Client: My target is a nuclear transport factor 2 family protein from Actinomycetes: MTVAEHTTGRFPAEAAVARYFAAIAGRDALAWAENFAADGRSEDPVGGEPVVGREALRAFQQGIFDAFPVMSLRPVTHYYGGHQAAVTWTGHVEADGRGADFDGVNTYEVGADGLIIRQKAFWDMAGVQQQLSQA

The starting binder is a nanobody: EVQLVESGGGLVKPGGSLRLSCAASGFTFSIIYMFWFRQAPGKEREFVSAISKKGRTFYADSVKGRFTISRDNAKNSLYLQMNSLRAEDTAVYYCVTQTFRRFGLEYYWGQGTLVTVSS

Here is the predicted structure of the unmutated complex.
């Protein structure tokens, strides 16, 4: 059953998740970073150094866009609970005639103001690096 | 191999200035961004500033107007001019590069240089 499968505006985290992926699709590091709380945190991938604060987030995200002229991240399955979300995704990057396809899961904690407090990304960075080395 | 060596730290009075340098050496293909981070005793590492290869700059709110980041691409060097220093600027300052090597995007951290702001 499921009127509950209705999305945008139904769960507090929906708009933040939508803005997250839209900013990546538009290659807009400013919009991406402003979707975080002022002291918001990204761990991407989990296990690496977290990035904290909008200016740091903007700089790191812009660096990723600068390194990969082709980058896409497509959300696949969304799971919402209160002010939190888990979203599976597929990704593709290209640079210097080399490409990689990969997938992962993001989690989000969203504040009462609708901004991301904490985002985590689970994906295999070593696997992506291996693909890029084989091109 | 990439090495990052910071220098220019030291003891300085409040209101004073210091200029930090970072020399990047080795095979440094496609250094996209260079960063300054800092870590005060007992605290997490904190973003200070970043600069792209093309000169776009980013600053933490706590240092805007007081610190100026710059880089010299010909020398593969990064600088941080720190003015109007305060006690809370006391920390180990780290140079960090975001580089694209043929195996993907990598981040390298220097060993740090200590800045102490004290009477």

Where does it sit?

Consultant: Mainly along the target's helical stretch from E55 to A67, numbering each chain sequentially. CDR1, CDR2 and framework residues cover it, with binder F35, F37 and CDR3's Y107 gathered around target F60. CDR3 also reaches target F68, A95, Q129 and S133. All structures and outcomes here are computed, and none is backed by measurement.

Client: Does G104I in CDR3 improve affinity?

Consultant: No, predicted affinity is steady. Glycine only grazes target Q129 and L132, while isoleucine rests against Q129. Binder F103 gains packing, but binder Q98, L105 and W109 each lose some, so the effects may cancel. The starting design remains the current lead.

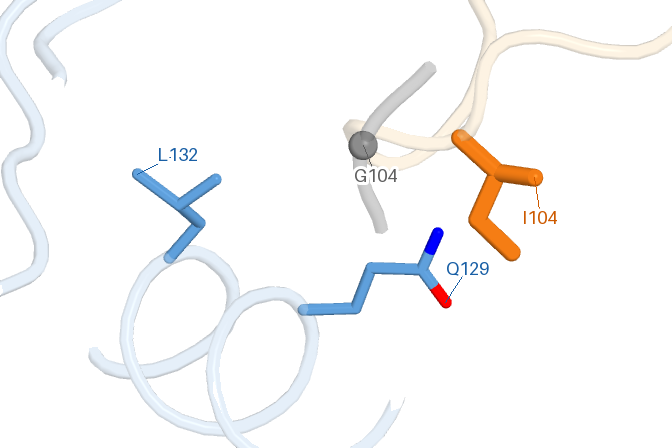
G104I beside target Q129 and L132, with the old side chain gray, the new one orange and target residues blue. Dashes in these pictures mark polar contacts in a single prediction; the text counts only contacts that most of the models share.

Client: Compared with the current lead, does Y33M in CDR1 improve binding?

Consultant: Yes, predicted binding improves. Tyrosine lies against target Q62 and G63 and hydrogen-bonds to D66; methionine keeps only Q62. However, binder F47 now meets target A59, and binder Y59 gains a backbone hydrogen bond to target E55. A slimmer, flexible side chain may let these neighbors settle closer. Y33M is carried forward.

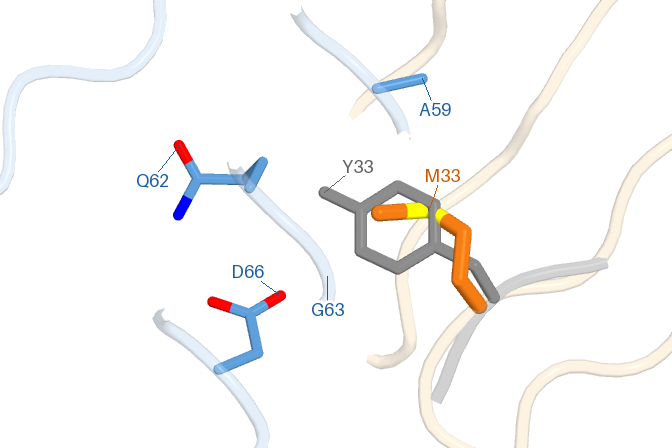
Y33M with target A59, Q62, G63 and D66.

Client: How would you classify F103Y in CDR3?

Consultant: Affinity-reducing, as modelled. Either ring contacts target S133, and the added hydroxyl finds no hydrogen-bond partner on the target. Binder F35 picks up target A59, while binder I32 loses target A67. That loss, or the cost of stripping water from the hydroxyl, may be responsible.

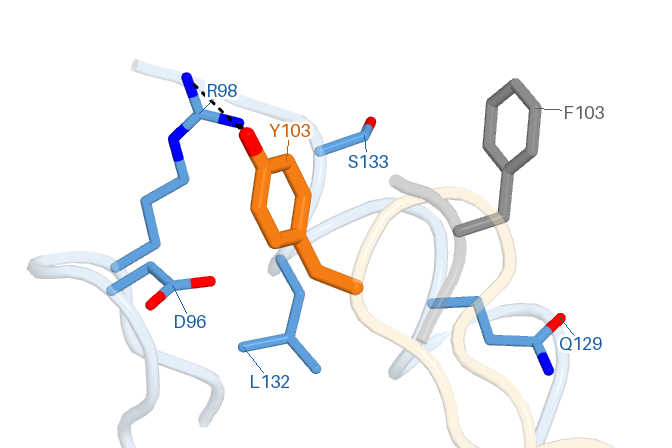
F103Y with target D96, R98, Q129, L132 and S133.

Client: Good or bad for binding: I32T in CDR1?

Consultant: Bad, by prediction. In the current lead, isoleucine covers target G63, D66 and A67, whereas threonine makes no lasting contact. It is probably too short and polar for this shallow patch of helix.

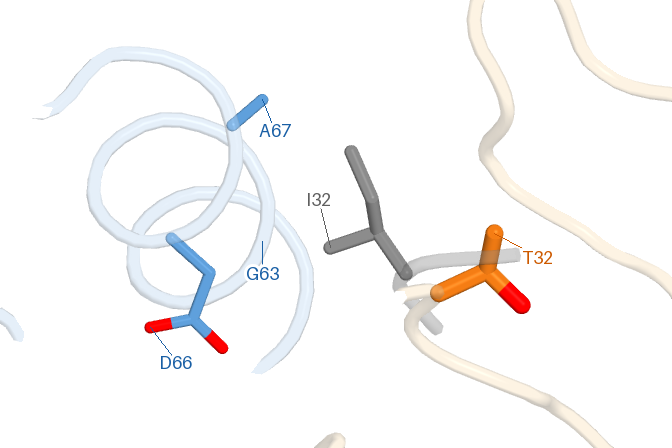
I32T with target G63, D66 and A67.

Client: Is binding worse or better with M33I?

Consultant: Far worse, in the prediction. Packing moves from target Q62 to A59 and G63. Binder R56 loses its hydrogen bond to target Q62, and binder E44 its salt bridge to target R41. Isoleucine branches close to the backbone, which may disturb how the nanobody seats.

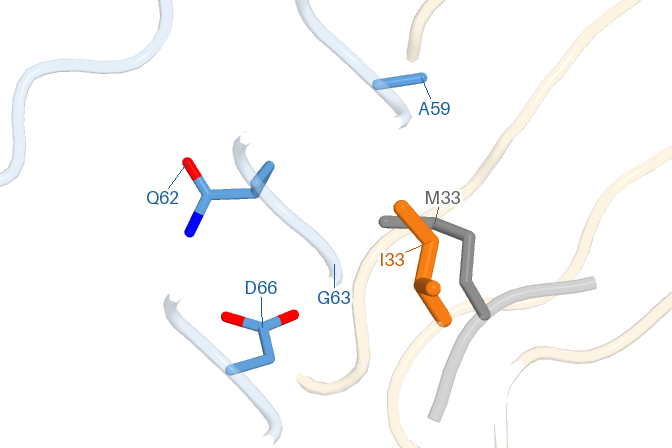
M33I with target A59, Q62, G63 and D66.

Client: Does F58W in CDR2 improve affinity?

Consultant: No, predicted affinity drops sharply. Phenylalanine lies across target R58, A59 and Q62. With tryptophan, the nanobody cannot be placed reliably, so there are no new contacts to interpret. The larger ring may simply not fit.

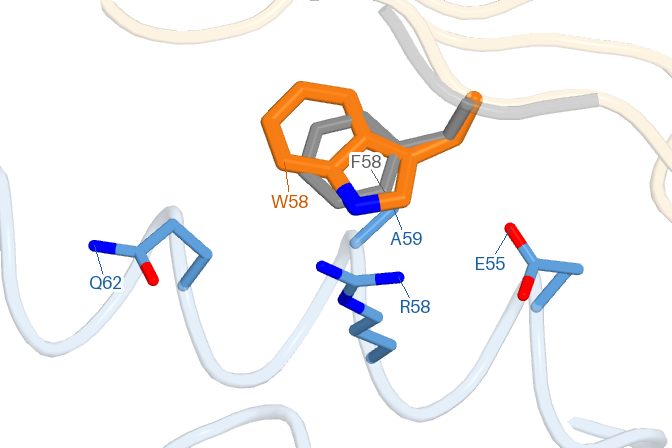
F58W with target E55, R58, A59 and Q62.

Client: Does the F58Q candidate bind better than the current lead?

Consultant: No, computed binding declines. Glutamine hydrogen-bonds to the target backbone at E55 and A59 and still touches A59, but gives up packing against target R58 and Q62. Binder R56 trades its bond to target Q62 for a salt bridge with D66, and binder Y59 loses target E55. The new polar contacts apparently cannot replace the ring.

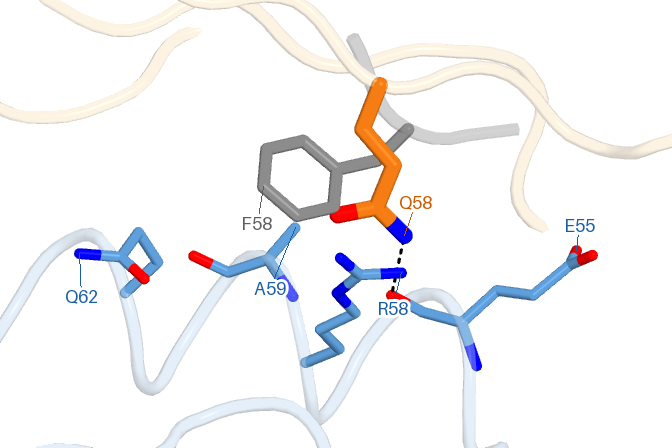
F58Q with target E55, R58, A59 and Q62.

Client: Is I32F affinity-enhancing, affinity-reducing or neutral?

Consultant: It is predicted to be affinity-reducing. Phenylalanine loses isoleucine's hold on target G63, D66 and A67 and finds no stable substitute. Binder F100 also loses target A95, and binder L105 its backbone bond to target Q129. Hydrophobicity alone seems insufficient here.

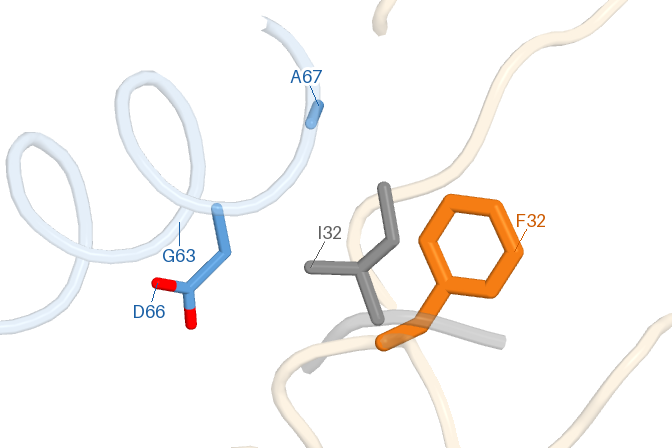
I32F with target G63, D66 and A67.

Client: Is F103I good or bad for binding?

Consultant: Neither, as modelled. Phenylalanine's contact with target S133 gives way to a faint brush with Q129, and the pose shifts. Binder Q98 gains packing and a hydrogen bond to the backbone of target F60, perhaps offsetting contacts lost at target A67 and Q129. The current lead still carries only Y33M.

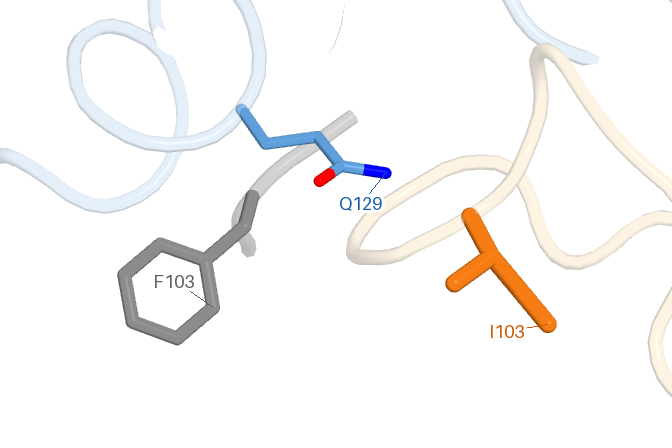
F103I near target Q129, with the old binder laid onto the new pose.

Client: Worse or better with F58L?

Consultant: Binding is expected to be far worse. Leucine keeps target R58 and A59 but misses Q62. Binder R56, Y59 and L105 lose hydrogen bonds, and binder D61 gains a backbone bond to target E55 while bringing like charges together. A branched side chain seems a poor stand-in for the flat ring.

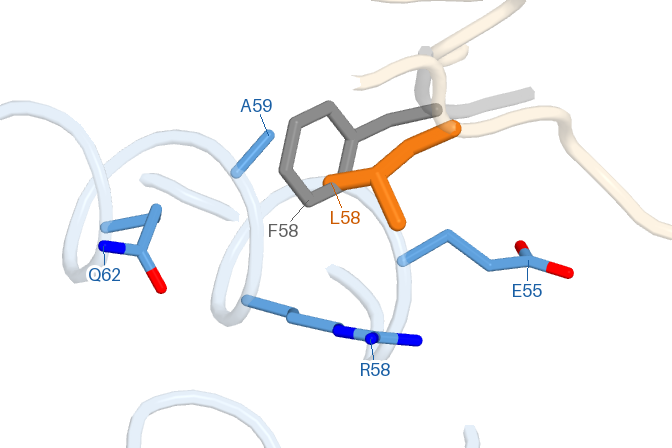
F58L with target E55, R58, A59 and Q62.

Client: Does F100L in CDR3 improve affinity?

Consultant: Yes, predicted affinity improves. Phenylalanine touches target F68, A95 and D96; leucine keeps F68 and exchanges the others for A67. It may fit the nonpolar end of the helix more neatly while leaving charged D96 to water. F100L joins Y33M in the current lead.

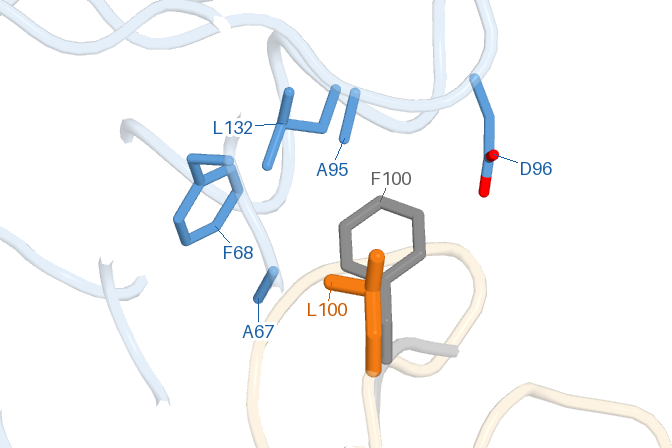
F100L with target A67, F68, A95, D96 and L132.

Client: Against that lead, does M33L improve binding?

Consultant: No, modelled binding declines. Methionine now contacts target A59 and Q62, whereas leucine meets only G63, suggesting that the unbranched chain has a more useful reach. Binder R102 also ends up near target R98, where the positive charges may repel.

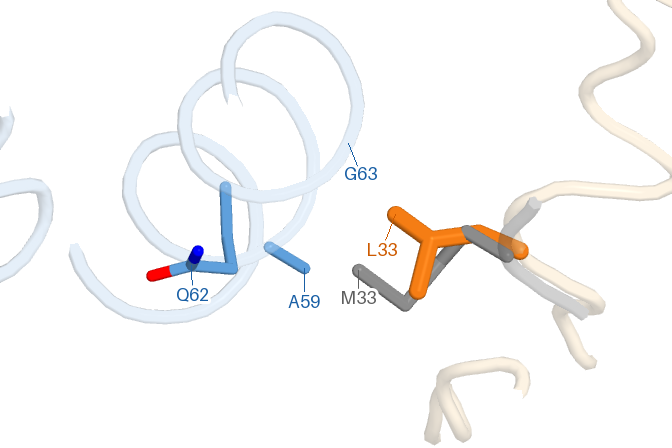
M33L with target A59, Q62 and G63.

Client: How would you classify the F58K candidate?

Consultant: Strongly affinity-reducing, by prediction. The ring spanning target R58, A59 and Q62 is gone, and no trustworthy bound arrangement emerges. A positive charge beside target R58 could be unfavorable, but there are no contacts to confirm that.

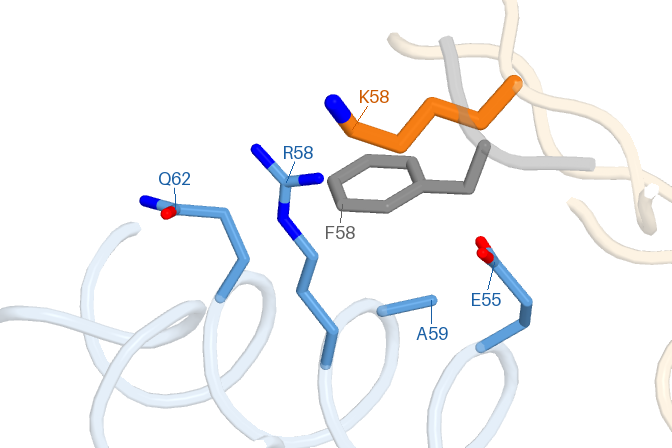
F58K with target E55, R58, A59 and Q62.

Client: Good or bad: F35L in CDR1?

Consultant: Bad for predicted binding. Phenylalanine rests against target F60, while leucine has no consistent partner. Binder F37 also loses target F60, and binder I32 loses target D66. The ring probably supports a cluster of aromatic contacts.

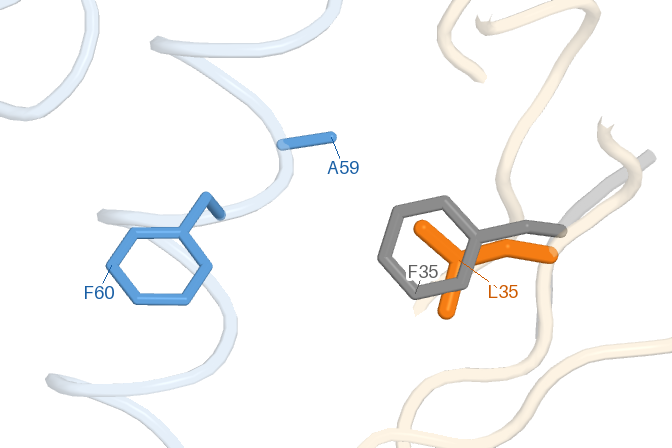
F35L with target A59 and F60.

Client: Is binding worse or better with I32L?

Consultant: Far worse, as computed. Leucine fails to hold isoleucine's contacts with target G63, D66 and A67, although binder F35 gains target A59. Since these side chains are isomers, the position of the branch probably matters.

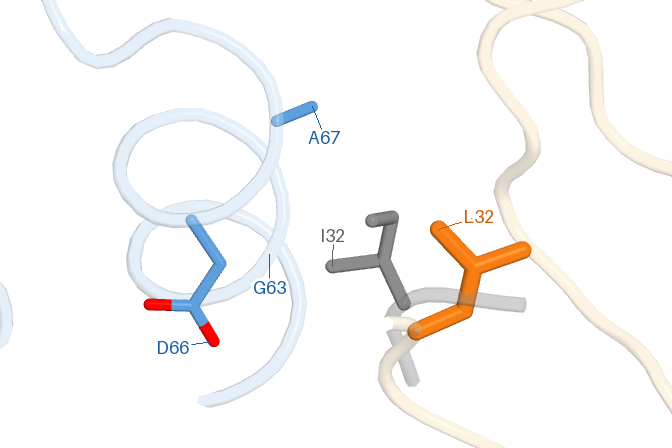
I32L with target G63, D66 and A67.

Client: Does M33N improve affinity?

Consultant: No, expected affinity falls steeply. Asparagine replaces packing against target A59 and Q62 with a hydrogen bond to the A59 backbone, and binder R102 again approaches the like-charged target R98. That bond seems a poor return for methionine's nonpolar surface.

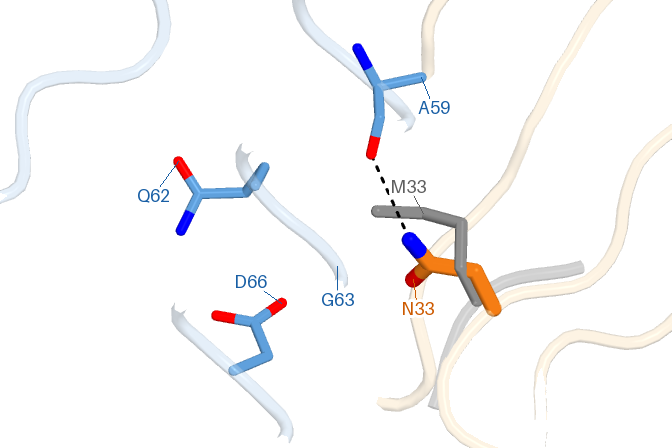
M33N with target A59, Q62, G63 and D66.

Client: Which candidate is best overall?

Consultant: The one carrying Y33M and F100L, which has a confidently modelled interface and is predicted to bind far better than the start: EVQLVESGGGLVKPGGSLRLSCAASGFTFSIIMMFWFRQAPGKEREFVSAISKKGRTFYADSVKGRFTISRDNAKNSLYLQMNSLRAEDTAVYYCVTQTLRRFGLEYYWGQGTLVTVSS

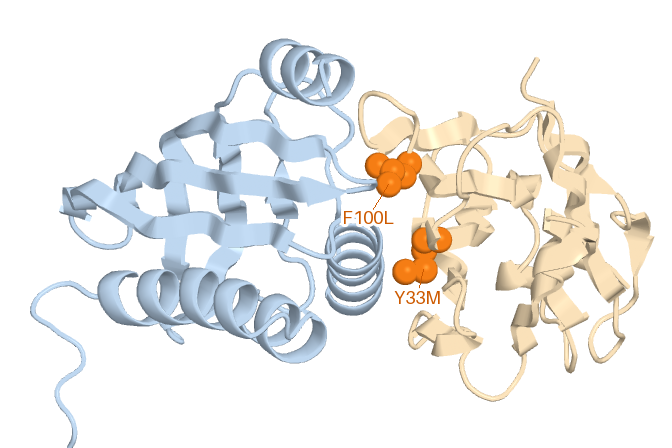
The final complex, with the target pale blue, the binder pale orange and the side chains changed by Y33M and F100L as orange spheres.

Client: What does this target want from a binder?

Consultant: The predictions favor closely fitted nonpolar side chains along its helix. On the binder, that means isoleucine at 32 over target G63, D66 and A67; flexible methionine at 33 against target A59 and Q62; phenylalanine at 58 across target R58, A59 and Q62; and leucine at 100 beside target A67 and F68. They also favor phenylalanine at 35, joining binder F37 and Y107 around target F60. Hydrogen bonds from binder R56 to target Q62 and from binder Y59 to target E55 accompany this packing, though neither binder position is varied.

Binder positions 103 and 104 each accept isoleucine without predicted gain, but tyrosine at 103 fares worse. The predictions discourage trading packing for polar groups at binder 32, 33 or 58, even where new hydrogen bonds form. They also warn against treating hydrophobic residues as interchangeable: I32L, M33I, F58L and F58W all carry large predicted losses.